Mutating a minibinder against a MarR family regulator

The target is a MarR family transcriptional regulator from Bacillota, or possibly one domain of it.

Target sequence: MMGELALFDIENSLGFLLAKSHKKAFNEFKTRLEPYNLTPPQFAAMAFLWKKDGINQIQLGELMDADRTTIGGIVDRLERMGLIERAINPADRRASILFVTDKGRSMQEKLEFIAAEFNNWLGRKFSEEELVDLKAKLKKIRYI

The starting design is a helical minibinder of 94 residues.

Starting sequence: SREELYVALHYKFRAFVRRFRARQAELGDENAEETVSFLKRAFEAALLRFAASRPEETMRAFAEILEDVLEEYEKRDGIAVDEDGLELTEEFRN

Predicted starting complex, target first:
Amino acid sequence: MMGELALFDIENSLGFLLAKSHKKAFNEFKTRLEPYNLTPPQFAAMAFLWKKDGINQIQLGELMDADRTTIGGIVDRLERMGLIERAINPADRRASILFVTDKGRSMQEKLEFIAAEFNNWLGRKFSEEELVDLKAKLKKIRYI
Amino acid sequence: SREELYVALHYKFRAFVRRFRARQAELGDENAEETVSFLKRAFEAALLRFAASRPEETMRAFAEILEDVLEEYEKRDGIAVDEDGLELTEEFRN
């Protein structure tokens, strides 16, 4: 030890800063999604499925780092909105195969544009170089 | 893997349904959705019966049902099997 005590500063702690930054980002994105009756987690599920559908519900949960109850509720809601469909999976009847419907596909361009504009807004006070560095550091935390 | 084969078969069926719906809408077919519902149930039954380890039998069983449905359309309404329907049927036999 270098002979000095590091006092815990809650407001400048990495955990607190991440929590408050997330809350700000989540609430802004939620507001931008309200006209489409989607929440940020529901959008994230659609974004994964727009990239590659034909995956099962367990795989989607793994991509989202979501537990079984959470992913089940997201999938149920998206199905009720007609944005995705469950298909039978004889290999595991509990892990339905998920496909994006024509309705869900038709929303992709507009919603991806909204998400891109939200991300531009979120990073608006950083240079391009600062954003690359910030993303790299956030990934280091995520993959501890 | 077995799941990957099920996914591939679902893609083939979904592609057929999309083409079938589009064609039948142009023809003004009032029975198109009832037919799609029947075909979906038949396809799912074939998937369950033959499993991924026998995808050729799944495709053959469904193709036979599909041909019967398309022949009934031609006899009843005079609607010719379109190019997409014939192509999908051949894909299920291969």

The binder sits against the target's strands and neighboring loops. Along its first helix, E3, Y6, V7, H10, Y11, R14 and R18 meet a surface that includes the target's D53, E85, I97, F99 and D102. From its second helix, E44 and L48 reach the target loop spanning I88 to R93. All structures here are modeled, so every effect on binding is a prediction rather than a measurement. Each round mutates the incumbent, the best design so far, and is judged against it.

Round 1. R14A, R18Q and L48H are made together. The binder's R14 forms a salt bridge with target E85, lies against F99 and hydrogen-bonds to the V100 backbone. R18 pairs with target D102, and L48 rests on target I88, P90 and R93. The variant is flagged as probably far looser than the incumbent. It has no reliable pose, and the lost charges cannot be separated from the lost leucine as causes.

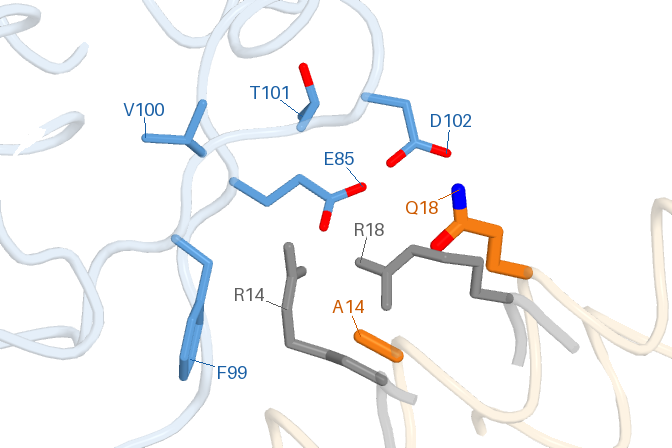
R14A and R18Q, laid onto the earlier pose near target E85, F99, V100 and D102, with old side chains gray, new ones orange and target residues blue. In every panel, a dashed line is a polar contact in that particular model; some don't hold up in repeat predictions, and the text doesn't count them.

Round 2. L47F enlarges a second-helix leucine that only grazes target I88 and P90. Predicted engagement of the target wanes sharply. No dependable pose emerges, though the aromatic ring may be too bulky for this spot.

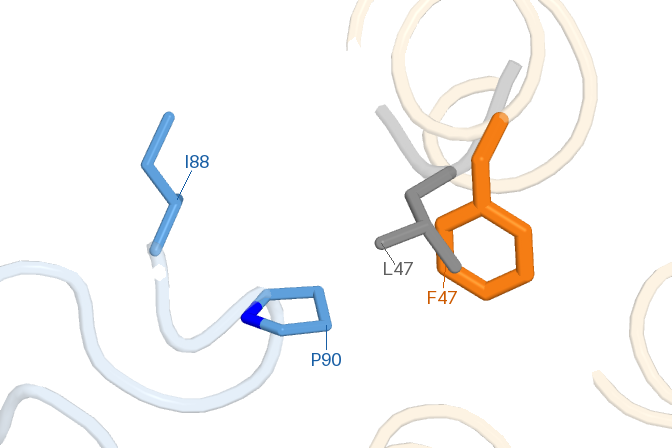
L47F beside target I88 and P90.

Round 3. V7R, R14N and E44F replace the valine against target G54 and I97, the arginine paired with target E85, and the glutamate against target I88. Once they are made, the modeled interaction is severely undermined. The binder cannot be placed with confidence, and any of these mutations could be responsible.

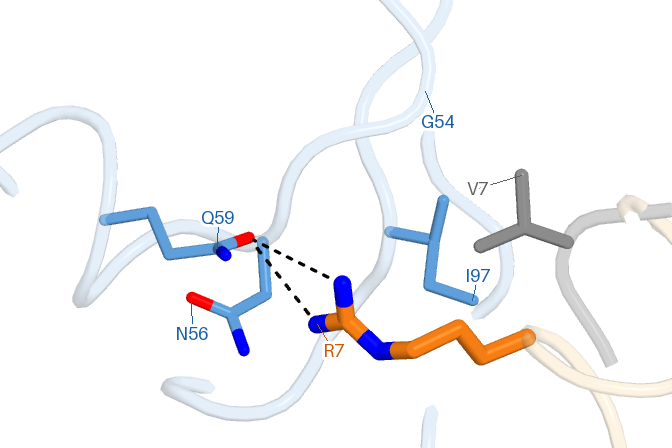
V7R near target G54, N56, Q59 and I97.

Round 4. E3I, R14Q and L48Y remove the glutamate that hydrogen-bonds to target N56 and N89, the arginine at target E85 and the leucine on the target's I88 loop. The variant's affinity is estimated to be far lower than the incumbent's, and its pose is uncertain. Every variant lacking R14 has fared badly, which suggests that the arginine matters, but each carries other mutations too.

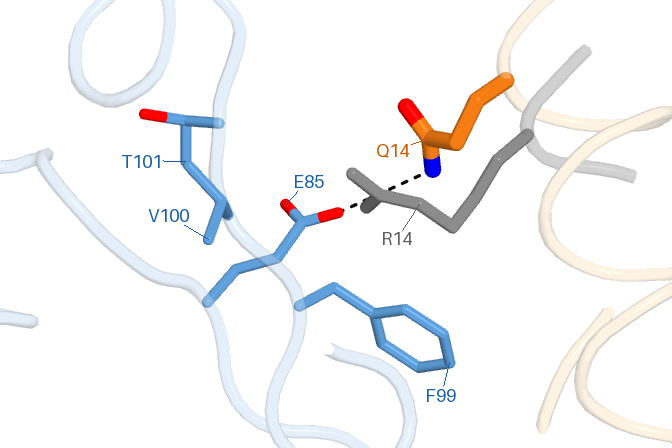
R14Q near target E85, F99, V100 and T101.

Round 5. The mutation is A52D, at a second-helix position with no lasting target contact. Its predicted effect is a tighter hold. The aspartate makes no lasting contact either, so the contacts do not explain the gain. The A52D variant becomes the incumbent.

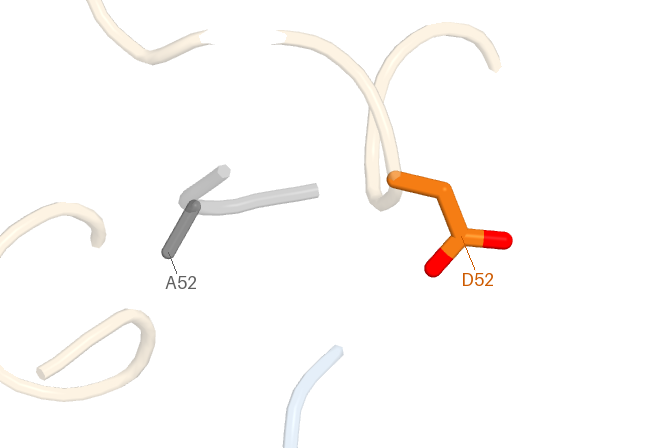
A52D, with the old binder laid onto the new pose and no target residue close enough to draw.

Round 6. L47A shortens the leucine that grazes target I88 and P90. The variant probably binds far more loosely than the incumbent. Alanine only brushes P90, and the binder's Y6 loses its contact with target A91. The leucine may help seat the helices against this loop despite its light contact.

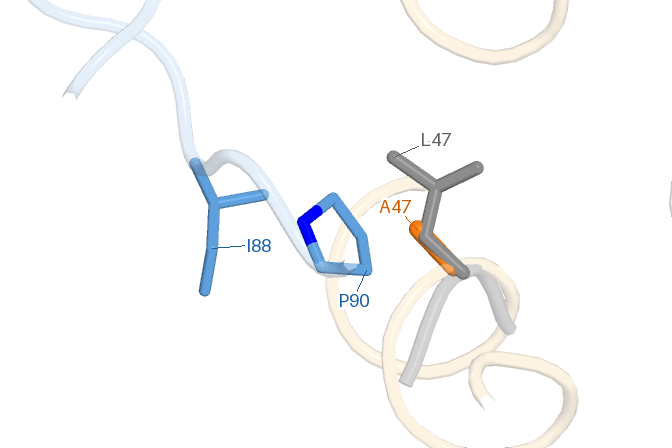
L47A beside target I88 and P90.

Round 7. Y11R and M59P come together. The binder's Y11 hydrogen-bonds to the side chain and backbone of target D53 and lies against F99, while its M59 sits in a loop with no regular target contact. Predicted engagement intensifies. R11 keeps the backbone bond and the F99 contact, and now forms a salt bridge with D53; P59 stays clear. The binder's V7 also reaches target F99, and L47 and A51 settle against target P90. Pairing opposite charges is a plausible reason, although neither mutation is tested alone. Both join A52D in the incumbent.

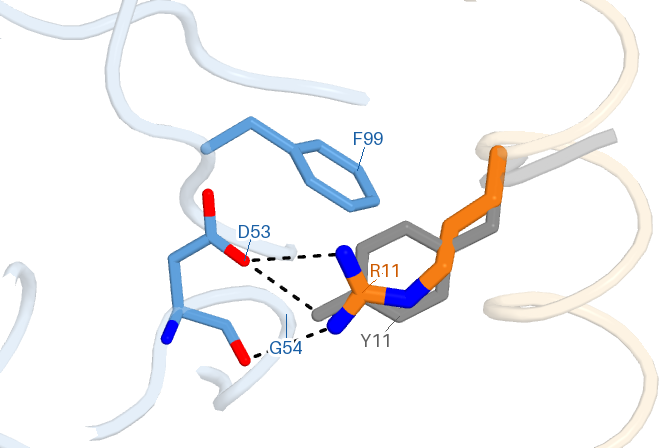
Y11R near target D53, G54 and F99.

Round 8. E44D shortens the acidic side chain lying against target I88. Once it is made, the modeled interaction is essentially preserved. Aspartate still meets I88, so the extra length seems unnecessary. The incumbent stands.

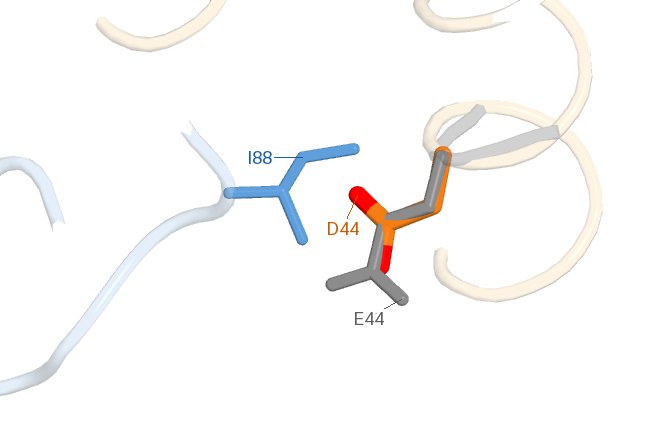
E44D beside target I88.

Round 9. L47A is tried on the present incumbent, whose leucine rests fully against target I88 and P90. Affinity is estimated to be lower. Alanine only skims both residues, probably because a methyl group cannot cover the nonpolar surface that leucine does.

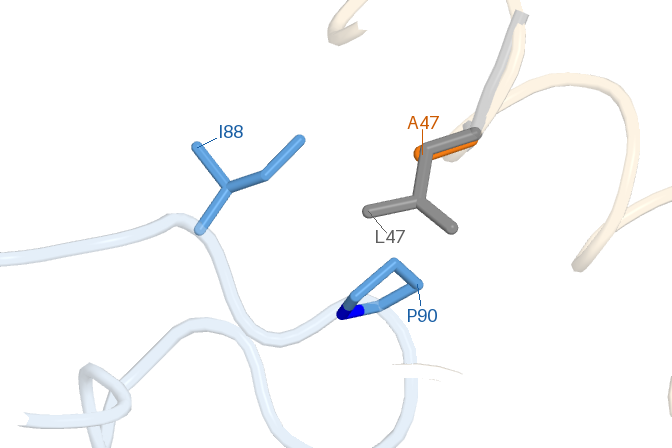
L47A with target I88 and P90.

Round 10. E3K reverses the charge of the residue that hydrogen-bonds to target N56 and N89. The predicted hold is looser. Lysine loses those bonds and merely brushes target A91, while the binder's L48 slips off target P90. A likely reason is that glutamate can accept hydrogen bonds from the asparagine amides, whereas lysine's side chain can only donate.

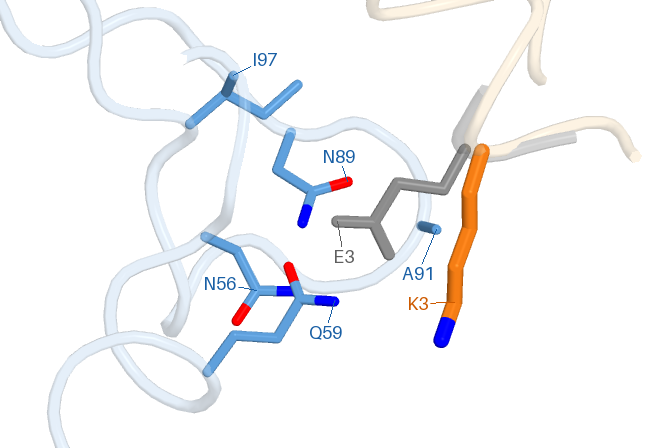
E3K near target N56, Q59, N89, A91 and I97.

Round 11. R2A removes a first-helix arginine with no lasting target contact. The variant's binding is probably indistinguishable from the incumbent's. Alanine also stays off the target, as suits a position outside the interface. The mutation is not carried forward from this round.

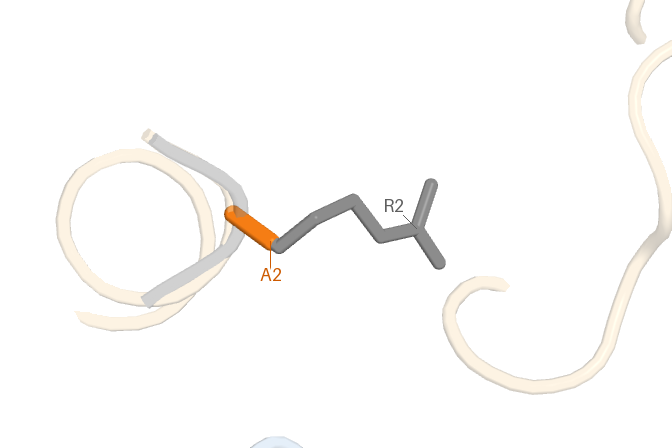
R2A, with no target residue close enough to draw.

Round 12. R18N replaces the arginine that forms a salt bridge with target D102. Predicted engagement persists about unchanged. Asparagine hardly reaches D102, so the bridge appears dispensable, perhaps because water competes for charges at the edge of an interface. The incumbent keeps R18.

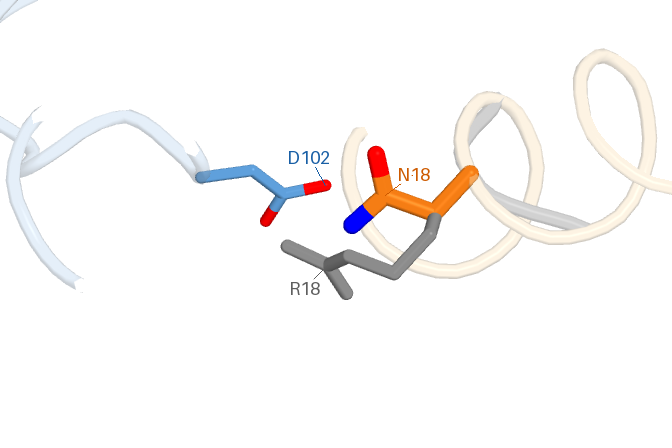
R18N beside target D102.

Round 13. L47F is applied to the present incumbent, again replacing the leucine against target I88 and P90. Once it is made, the modeled interaction is greatly undermined. Phenylalanine meets both residues, but the neighboring L48 loses target P90. Together with the alanine results, this suggests a space suited to leucine, which a smaller side chain underfills and a ring crowds.

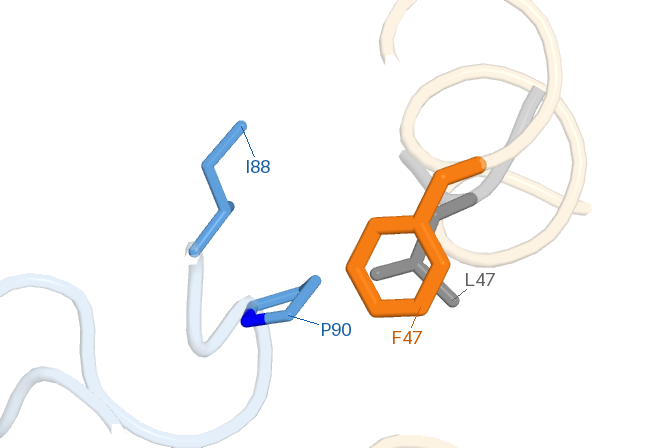
L47F with target I88 and P90.

Round 14. R2A, E44D and V69T are combined. Of the old residues, only E44 has a steady target contact, with I88; V69 lies in the binder's third helix. Affinity is estimated to be higher than the incumbent's. D44 still meets target I88, while A2 and T69 stay off the target, so the contacts offer no explanation. R2A and E44D were each neutral alone, but the gain could come from V69T or from the combination. All three enter the incumbent.

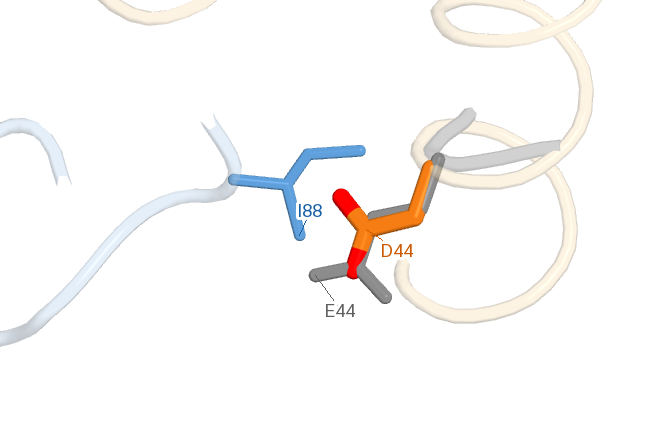
E44D with target I88.

Round 15. The mutation is I79S, in a binder loop with no regular target contact. The predicted hold is neither tighter nor looser. Serine likewise stays off the target, which probably accounts for the indifference. The incumbent stands.

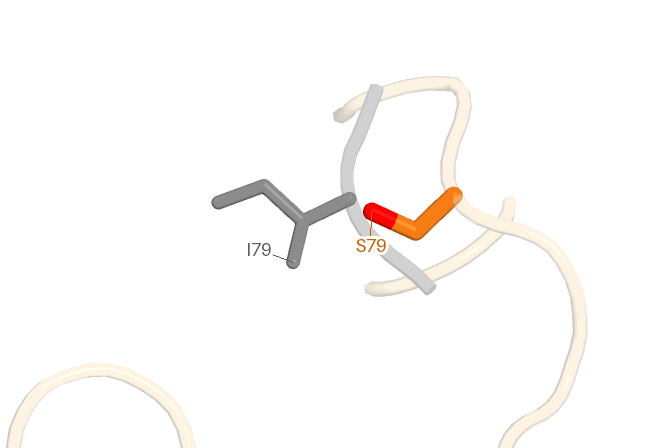
I79S, with no target residue close enough to draw.

Round 16. Y6L replaces the tyrosine lying against target P90 and A91. The variant is flagged as probably much looser. Leucine keeps P90 but trades A91 for target N89 and I97. The binder's E3 exchanges its hydrogen bond to target N89 for one to Q59, and L48 loses target R93. The flat ring seems to position the binder on this loop in a way that leucine cannot.

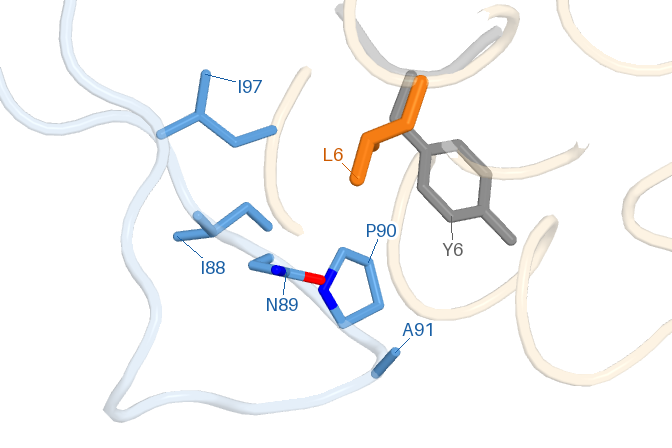
Y6L near target I88, N89, P90, A91 and I97.

Round 17. V7Y enlarges the valine nestled against target G54, I97 and F99. Predicted engagement wanes steeply. Tyrosine retains only G54, probably because it is too large to fit against the strand residues. That reading is also consistent with the earlier variant containing V7R.

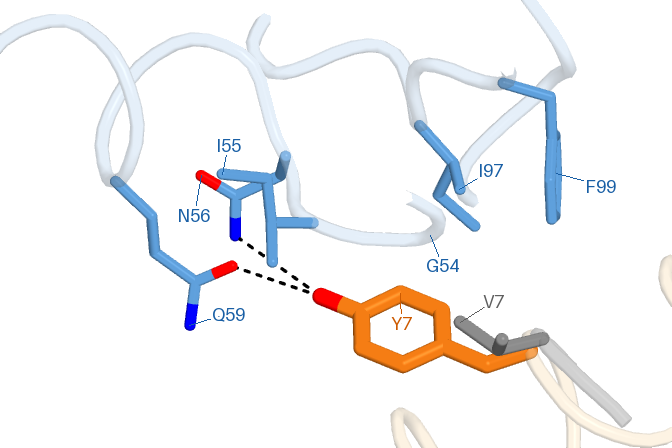
V7Y near target G54, I55, N56, Q59, I97 and F99.

The best design overall is the incumbent from round 14, carrying R2A, Y11R, E44D, A52D, M59P and V69T. It is predicted to bind far better than the starting design, and its interface is modeled with confidence.

Final sequence: SAEELYVALHRKFRAFVRRFRARQAELGDENAEETVSFLKRAFDAALLRFADSRPEETPRAFAEILEDTLEEYEKRDGIAVDEDGLELTEEFRN

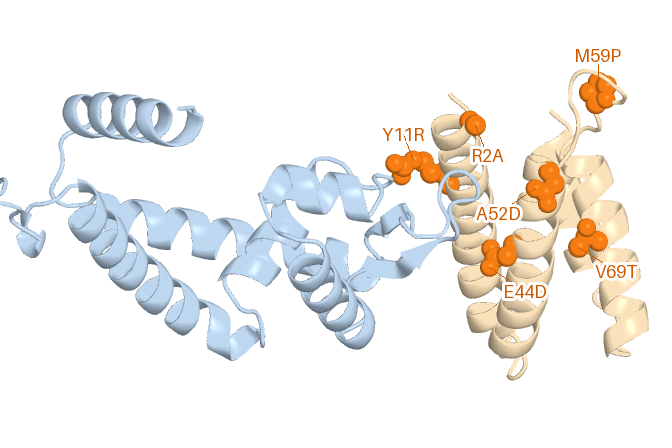
The final complex, with the target pale blue, the binder pale orange and side chains that differ from the start shown as orange spheres.

For this target, the predictions favor closely fitted side chains flanked by complementary polar ones. On the binder's first helix, they favor glutamate at position 3 for target N56 and N89, tyrosine at 6 for target P90 and A91, and a compact valine at 7 for target G54, I97 and F99. Arginines at 11 and 14 suit target D53 and E85 while also lying against F99, although their support comes only from combined mutations. The binder's H10 meets target A87, F99 and the I88 backbone, but is never varied.

On the second helix, the predictions favor leucine at 47 against target I88 and P90. The neighboring L48 and A51 help cover that loop, though neither is tested alone. Position 44 accepts either acidic residue, and the salt bridge from position 18 appears optional. The changes to avoid are lysine at 3, leucine at 6, a bulky residue at 7, and either alanine or phenylalanine at 47, with caution about replacing R14 or L48.